Our starting design is a 77-residue minibinder that lays two helices, and the loop between them, against a largely helical surface. That surface belongs to the terminase small subunit of Phifelvirus FL3, possibly just one domain of it.

Here is the target: MAEIISDGEMATSYSRFAFGDKVLIESTNSQISNIKQVHQTKNENLIKYNDFAQRVMYSSNKLLLYFTDEEKYSRLINLINQLQVSLVEISDYSRINIEPFKEKEYYENIVQTEHELSEKISNILVDLRKETTVYLQGKWKIIDSVK

And here is the starting binder: MDKKDDLILAALSILKRNLEDYLKDKDKNTSDKEYKRQFKQYLIALEDIYENYPNEEVKKKAEELIKEFREVLKKLE

A model of the two together, with the target as the first chain:
């Protein structure tokens, strides 16, 4: 679980970096002095995002194989499923085409959507940390009660 | 006249949000080295935006962000 949370936090950070790079490229129409470097950094950030996101997918799929009692572990299973879906959503969002010369609301919606996707992942990771703690404490209580 | 002023303003707000995320979540696994590299790149771009874009709102917001990024980069040294 700790690796899933850590890798998820890394993926979120690199996704935010890559999105910043994307909007700099598109907004400035290549009229900034470091445009070549921004393109290179965007590509590096996307590679790192994909690496950490794939690590989350792999580790979480392995973990789900151990949860045979869906009712007992329903909250953890639900959070893991939400994490997987949200990582796909933010990956899909990173590929959108940003149209030039649109109304202000169009761009405000793009900014807000990226923020909401990133915050959603961050909140899922916080909840995963809390639920893992509750589960481990419950497991120890069961062991103690079997004296 | 089809300026990209609203798109540039959106870019500036995303850069500001990335700065705010750093300040809130300094204990994330992403290292200060990665933030330092990313923010130095943002600072160069912000300075070019300030110099090259005549819109006063764009210039004002870029100037504010330049000051904030310079301050954070000082602390990352």
């Amino acid at each position: 679980m700790a690796e899933i949370i850590s890798d998820g936090e890394m993926a979120t950070s690199y996704s935010r970096f890559a999105f910043g790079d994307k909007v700099l490229i598109e907004s400035t129409n290549s009229q900034i002095s470091n445009i070549k470097q921004v393109h290179q950094t965007k590509n590096e950030n996307l590679i790192k995002y994909n690496d950490f996101a794939q690590r989350v997918m792999y580790s979480s799929n392995k973990l789900l194989l151990y949860f045979t009692d869906e009712e007992k572990y329903s909250r953890l299973i639900n959070l893991i499923n939400q994490l997987q879906v949200s990582l796909v959503e933010i990956s899909d969002y990173s590929r959108i085409n940003i149209e030039p010369f649109k109304e202000k609301e169009y761009y405000e919606n793009i900014v807000q959507t990226e923020h909401e996707l990133s915050e959603k992942i961050s909140n899922i990771l916080v909840d995963l940390r809390k639920e893992t703690t509750v589960y481990l404490q419950g497991k120890w209580k069961i062991i103690d009660s079997v004296k | 006249m089809d300026k990209k002023d609203d798109l540039i303003l959106a870019a500036l707000s995303i850069l500001k949000r990335n700065l705010e995320d750093y300040l809130k979540d300094k204990d994330k696994n992403t290292s200060d080295k990665e933030y330092k590299r990313q923010f130095k790149q943002y600072l160069i771009a912000l300075e070019d935006i300030y110099e090259n874009y005549p819109n006063e709102e764009v210039k004002k917001k870029a100037e504010e962000l330049i000051k904030e990024f310079r301050e954070v980069l000082k602390k990352l040294e």

The binder's first helix runs past target V23, S27, Y107 and V111, while its second covers target F17, L24 and I32 and hydrogen bonds to target D21. All the structures and effects I describe are computed, not measured, and may not reflect real binding. Each mutant is built on the working design, the best binder up to that point, and compared with it.

With A11->V, L15->F, R37->K and N52->M, this binder is predicted to grip the target worse. The valine adds target L24 to alanine's contact with V23, the phenylalanine stays on that same L24, and the lysine keeps the salt bridge to target E44. Position 52 hardly engages either way. Elsewhere, binder K4 and N18 lose hydrogen bonds to the target backbone, so the added bulk may be displacing the first helix.

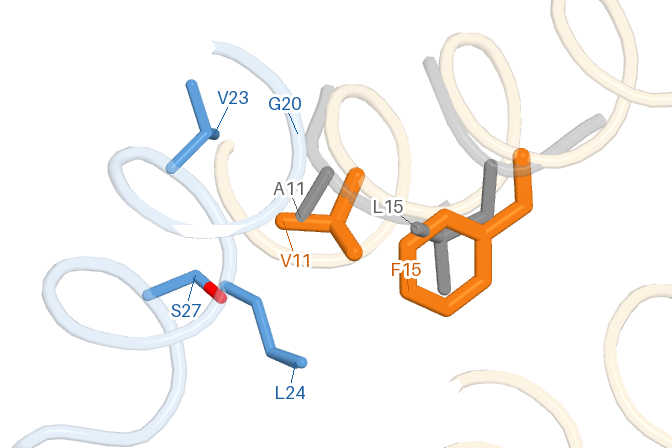
A11->V and L15->F near target G20, V23, L24 and S27, with old side chains in gray, new ones in orange and target residues in blue. The close-ups each come from a single predicted structure, whose polar contacts are dashed; the text follows the consensus of the predictions, so the two can differ.

My guess from the modelling is that Y42->W strengthens binding. In the second helix, the tyrosine rested on target L24. Tryptophan lies against target F17 and G20 and hydrogen bonds to target D21. Glycine leaves room for a broad ring, and the indole NH suits a carboxylate, which probably explains the gain. This mutant becomes the working design.

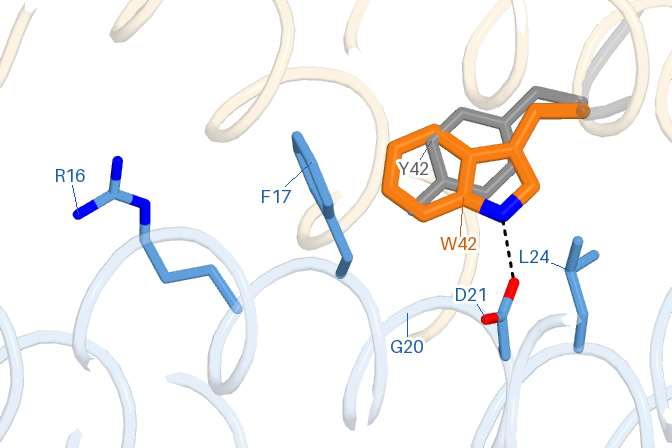
Y42->W beside target F17, G20, D21 and L24.

The modelled interface after L7->R, A11->L, D48->E and I49->Q is plausibly less stable. The arginine keeps target Y107 but trades packing on S27 for a hydrogen bond to the backbone of E26. The glutamate preserves the bonds to target S33, and the glutamine adds one to the backbone of target Q31. The leucine finds only target V23, as alanine did, while binder K3, D6 and I8 lose packing. Again, the first helix may be crowded.

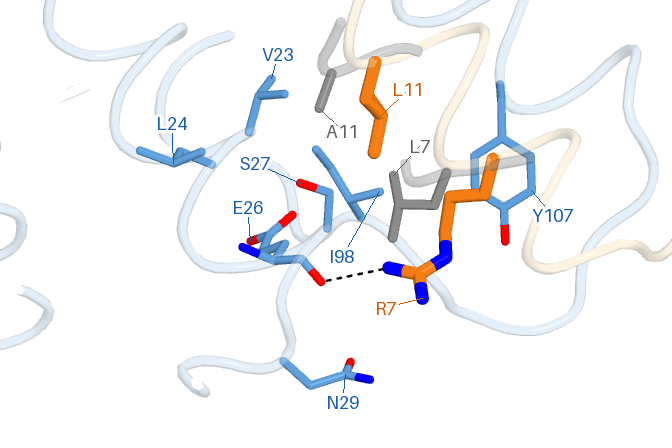
L7->R and A11->L near target V23, E26, S27 and Y107.

Assuming the binder acquires K4->E, A11->P, D21->F and Y35->R, the complex is expected to be less stable. The pose shifts, with the proline, an awkward residue within a helix, moving from target V23 to S27 and T28. The phenylalanine gives up a salt bridge to target R16 for packing on V111 and H115, and the arginine largely lets go of target F17. Position 4 offers little before or after. Several of these changes could be responsible.

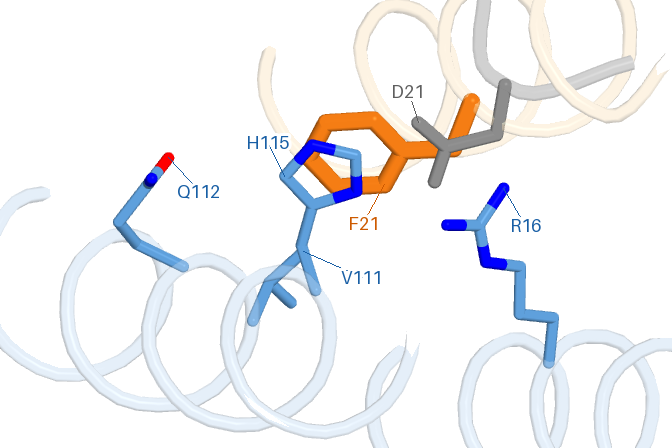
D21->F with target R16, V111 and H115, the old binder laid onto the new pose.

Looking at I8->E and T30->F, the predicted binding verdict is neutral. The glutamate stays on target S27 and adds a hydrogen bond to it. In the loop, phenylalanine gives up threonine's bond to target S13 but spreads onto M10 and Y14. The extra contact brings no clear advantage, so the working design stands.

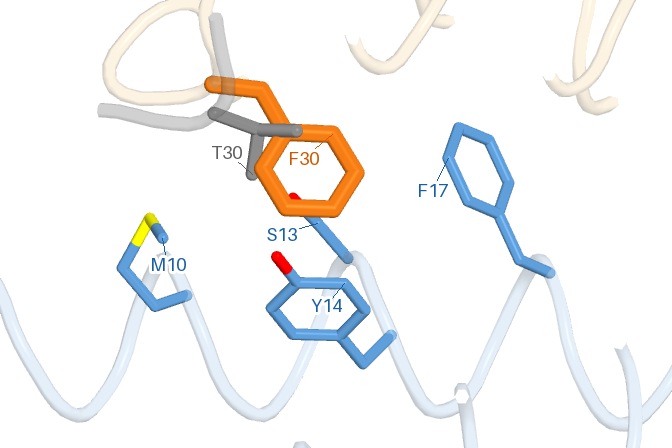
T30->F against target M10, S13, Y14 and F17.

With L15->Y and D21->S, the binder is predicted to grip the target far worse. The serine reduces the salt bridge with target R16 to a hydrogen bond. The tyrosine keeps leucine's contact with target G20 and reaches L24 and D21. Meanwhile, binder Q38 loses its bond to target D21, and binder W42 comes off G20. The tyrosine may be intruding on space that the second helix uses.

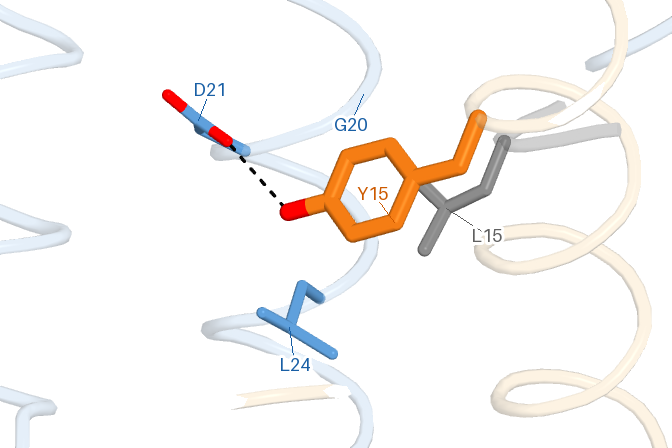
L15->Y beside target G20, D21 and L24.

I expect that K3->N and L15->Y weaken binding greatly. The short asparagine only brushes target F101, where lysine packed, and the pose shifts. Once more the tyrosine bonds to target D21 while binder Q38 loses that partner. The repeat, this time with the binder's own D21 intact, makes the tyrosine the chief suspect.

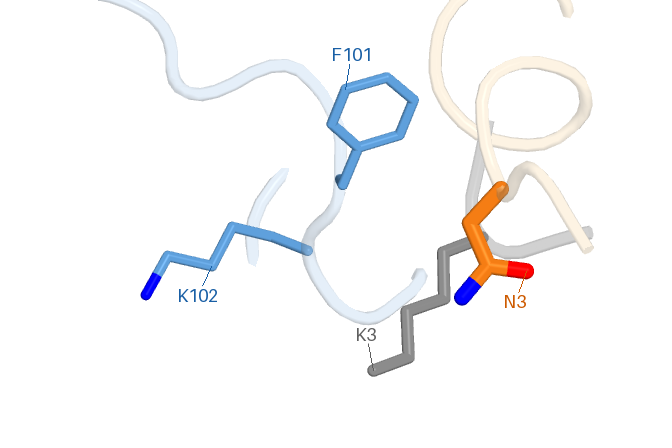
K3->N near target F101 and K102.

After K3->M, L7->E, S13->G and R37->A, the predicted interface is plausibly as stable as before. Methionine holds target F101 and adds K102. Glutamate retains leucine's packing on target S27 and Y107, though it nears the like charge of E26, and glycine replaces a serine that was scarcely involved. The salt bridges from binder R37 to target E44 and from binder E34 to target K48 both vanish, suggesting that neither is essential. None of these mutations is kept.

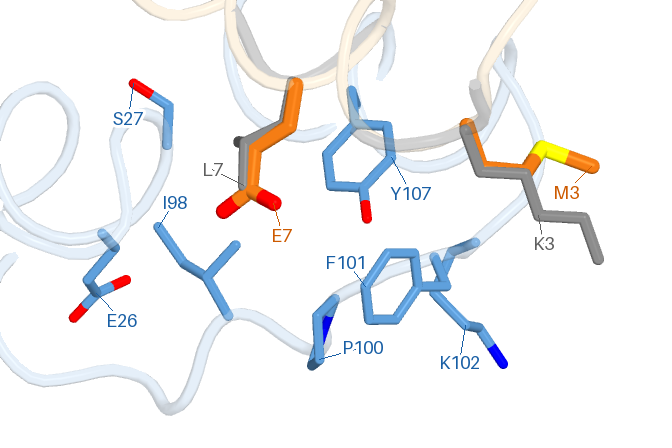
L7->E and K3->M near target E26, S27, F101, K102 and Y107.

If the binder acquires A11->W and K28->L, the complex is predicted to be much less stable. Loop position 28 has little contact in either form. Where alanine met only target V23, tryptophan also reaches G20 and L24, but binder L15, N18 and I49 all lose packing. I infer that the ring makes its contacts at the expense of the overall fit.

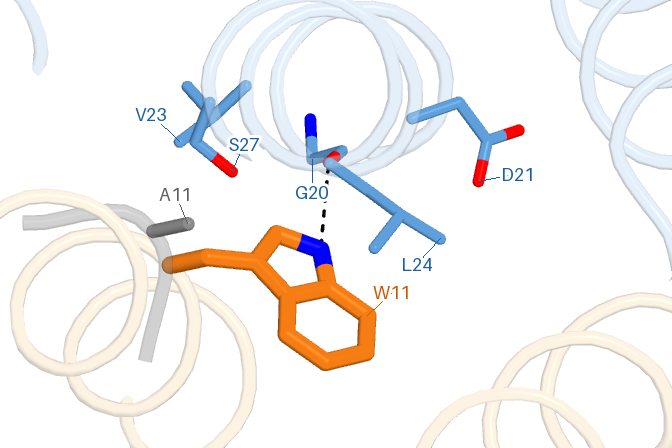
A11->W among target G20, V23 and L24.

For I14->S, the computed verdict on binding is neutral. Isoleucine sat in a hydrophobic patch of target F19, V23 and V111, and serine retains only V111. You might expect a penalty, but new contacts from binder L7, A10 and R17 may compensate. The working design keeps its isoleucine.

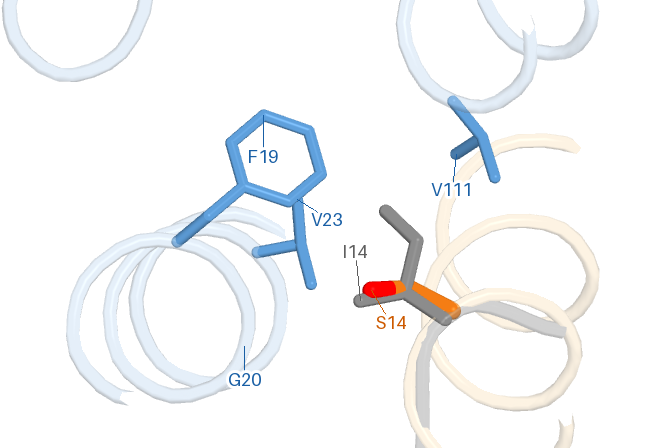
I14->S facing target F19, V23 and V111.

With D6->M, I8->F, Q38->S and W42->N, the predicted grip is far worse. The model cannot place this mutant reliably, so I can't describe new contacts. We do know that binder Q38 and W42 both packed on target F17 and bonded to target D21. Shortening both plausibly removes an anchor, although the mutations facing target K104, Y107 and S27 could contribute.

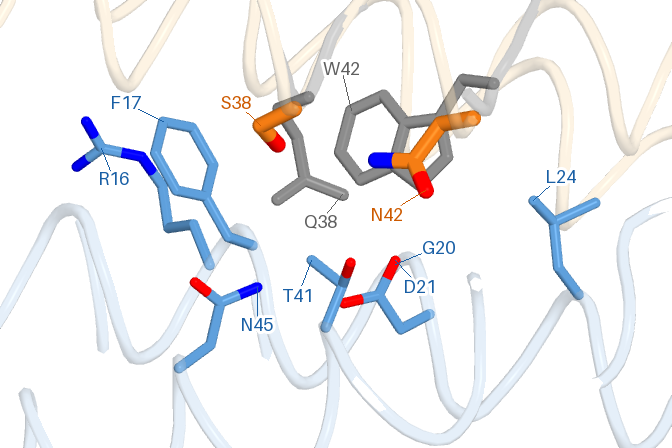
W42->N and Q38->S near target F17, G20, D21 and N45, the mutant laid onto the earlier design's pose.

My prediction is that D48->W leaves binding essentially unchanged. Aspartate hydrogen bonded to target S33. Tryptophan instead spreads over target T28, Q31, I32 and S33 and bonds to the backbone of Q31. This target loop seems to accept either arrangement, and the aspartate stays.

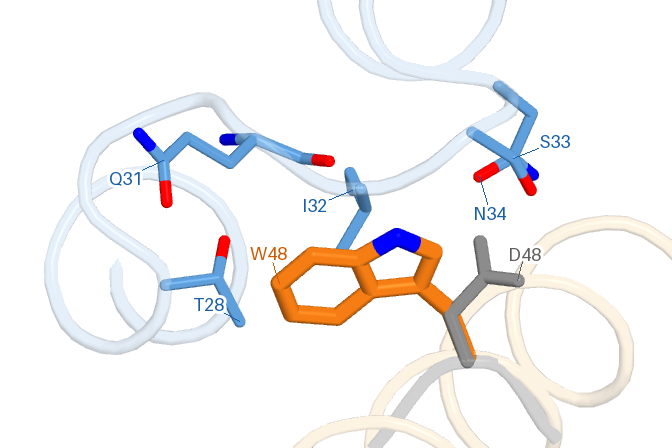
D48->W along target T28, Q31, I32 and S33.

The interface after A10->V and T30->V comes out of the model about as stable as before. At position 10, valine closes the gap to target Y107 and V111. At position 30, it keeps target F17 and gains M10 but cannot make threonine's hydrogen bond to S13. Gains and losses may cancel, and the working design is unchanged.

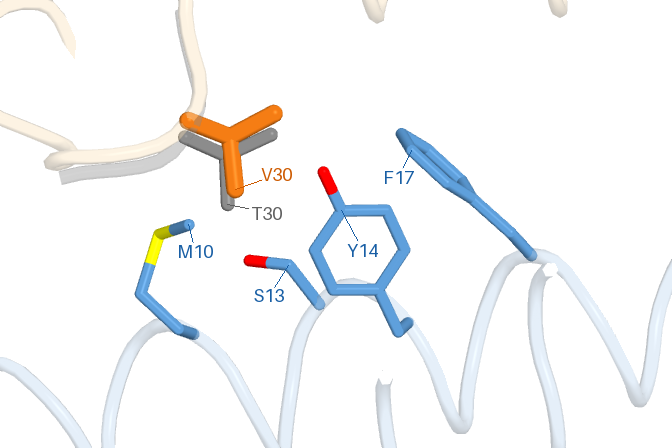
T30->V near target M10, S13 and F17.

Assuming the binder takes on D6->Y and S13->Q, the complex is expected to be more stable. Tyrosine packs on target K104 and Y107, as aspartate did, and glutamine, like serine, only grazes target V111. An aromatic ring could suit a lysine's long chain and another ring better, and binder R17 gains a hydrogen bond to target H115, but the contacts don't settle the cause. Both mutations join the working design.

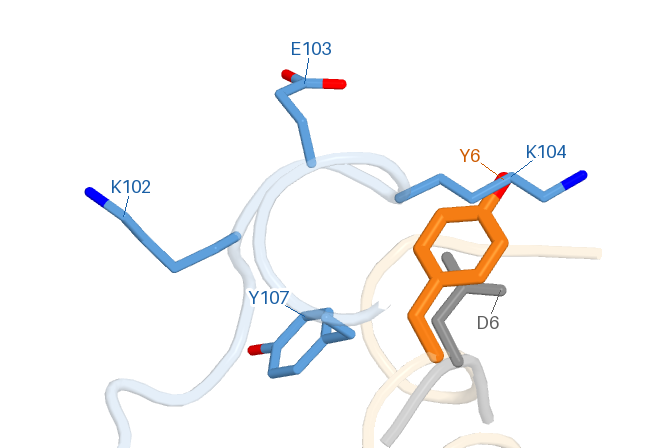
D6->Y beside target K104 and Y107.

Looking at A11->Y, R17->A, W42->M and D48->A, the predicted verdict is strongly unfavorable. The pose shifts, and the tyrosine sits on target G20 and L24 instead of V23. The alanines give up hydrogen bonds to target V111, H115 and S33. Methionine keeps target F17 but loses G20, L24 and the bond to D21. Positions 11 and 42 are likely culprits, though neither is isolated here.

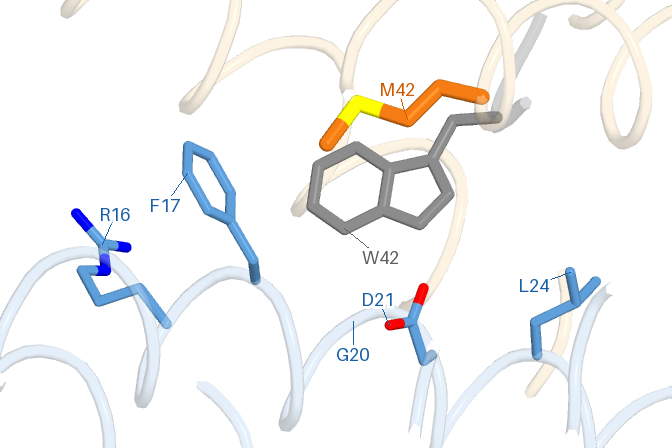
W42->M near target F17, G20, D21 and L24.

With R17->N, N29->Y, E34->D and A45->S, this binder is predicted to grip the target better. The tyrosine extends the loop's packing from target S6 and M10 to I5 and E9, and binder T30 now bonds to that E9. The aspartate trades a salt bridge with target K48 for a hydrogen bond to Y14. The serine keeps target L24, leaves I32 and bonds to N34. The asparagine stays on target H115 without arginine's hydrogen bonds, while binder D21 gains one to that histidine. A better seated loop may help, but the credit belongs to the group, and all four are kept.

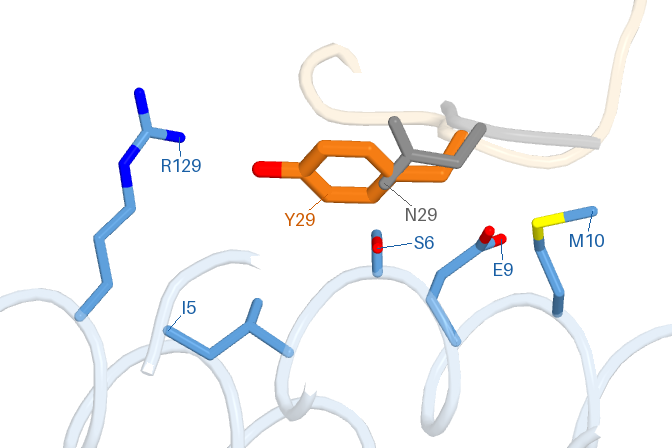
N29->Y against target I5, S6, E9 and M10.

That gives us the best design overall, carrying D6->Y, S13->Q, R17->N, N29->Y, E34->D, Y42->W and A45->S. It is predicted to bind far better than the start, and the model is confident in its interface.

Here is its sequence: MDKKDYLILAALQILKNNLEDYLKDKDKYTSDKDYKRQFKQWLISLEDIYENYPNEEVKKKAEELIKEFREVLKKLE

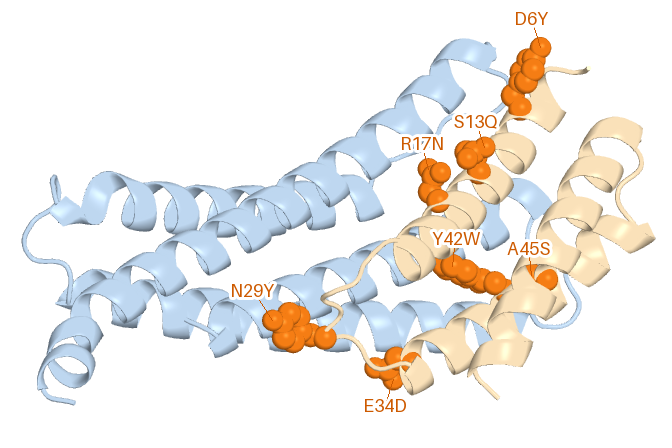
The final complex, with the target in pale blue, the binder in pale orange and side chains that differ from the start as orange spheres.

So what does this target want? Most clearly, the predictions favor tryptophan at binder position 42, covering target F17, G20 and L24 and bonding to D21. Binder Q38 and Q41 complete the hydrogen bonding around that target aspartate, and the binder's own D21 pairs with target R16. With less certainty, since they arrived in groups, the predictions favor tyrosines at 6 and 29, lying on target Y107 and M10 respectively, and short polar residues at 34 and 45, bonding to target Y14 and N34. Binder positions 14, 30 and 48 appear more forgiving.

The predictions also favor keeping alanine at binder position 11 and leucine at 15, facing target V23, G20 and L24. Every mutant that changed either fared worse, though always alongside other mutations. Avoid bulk there, especially aromatic rings, and avoid shrinking binder Q38 and W42.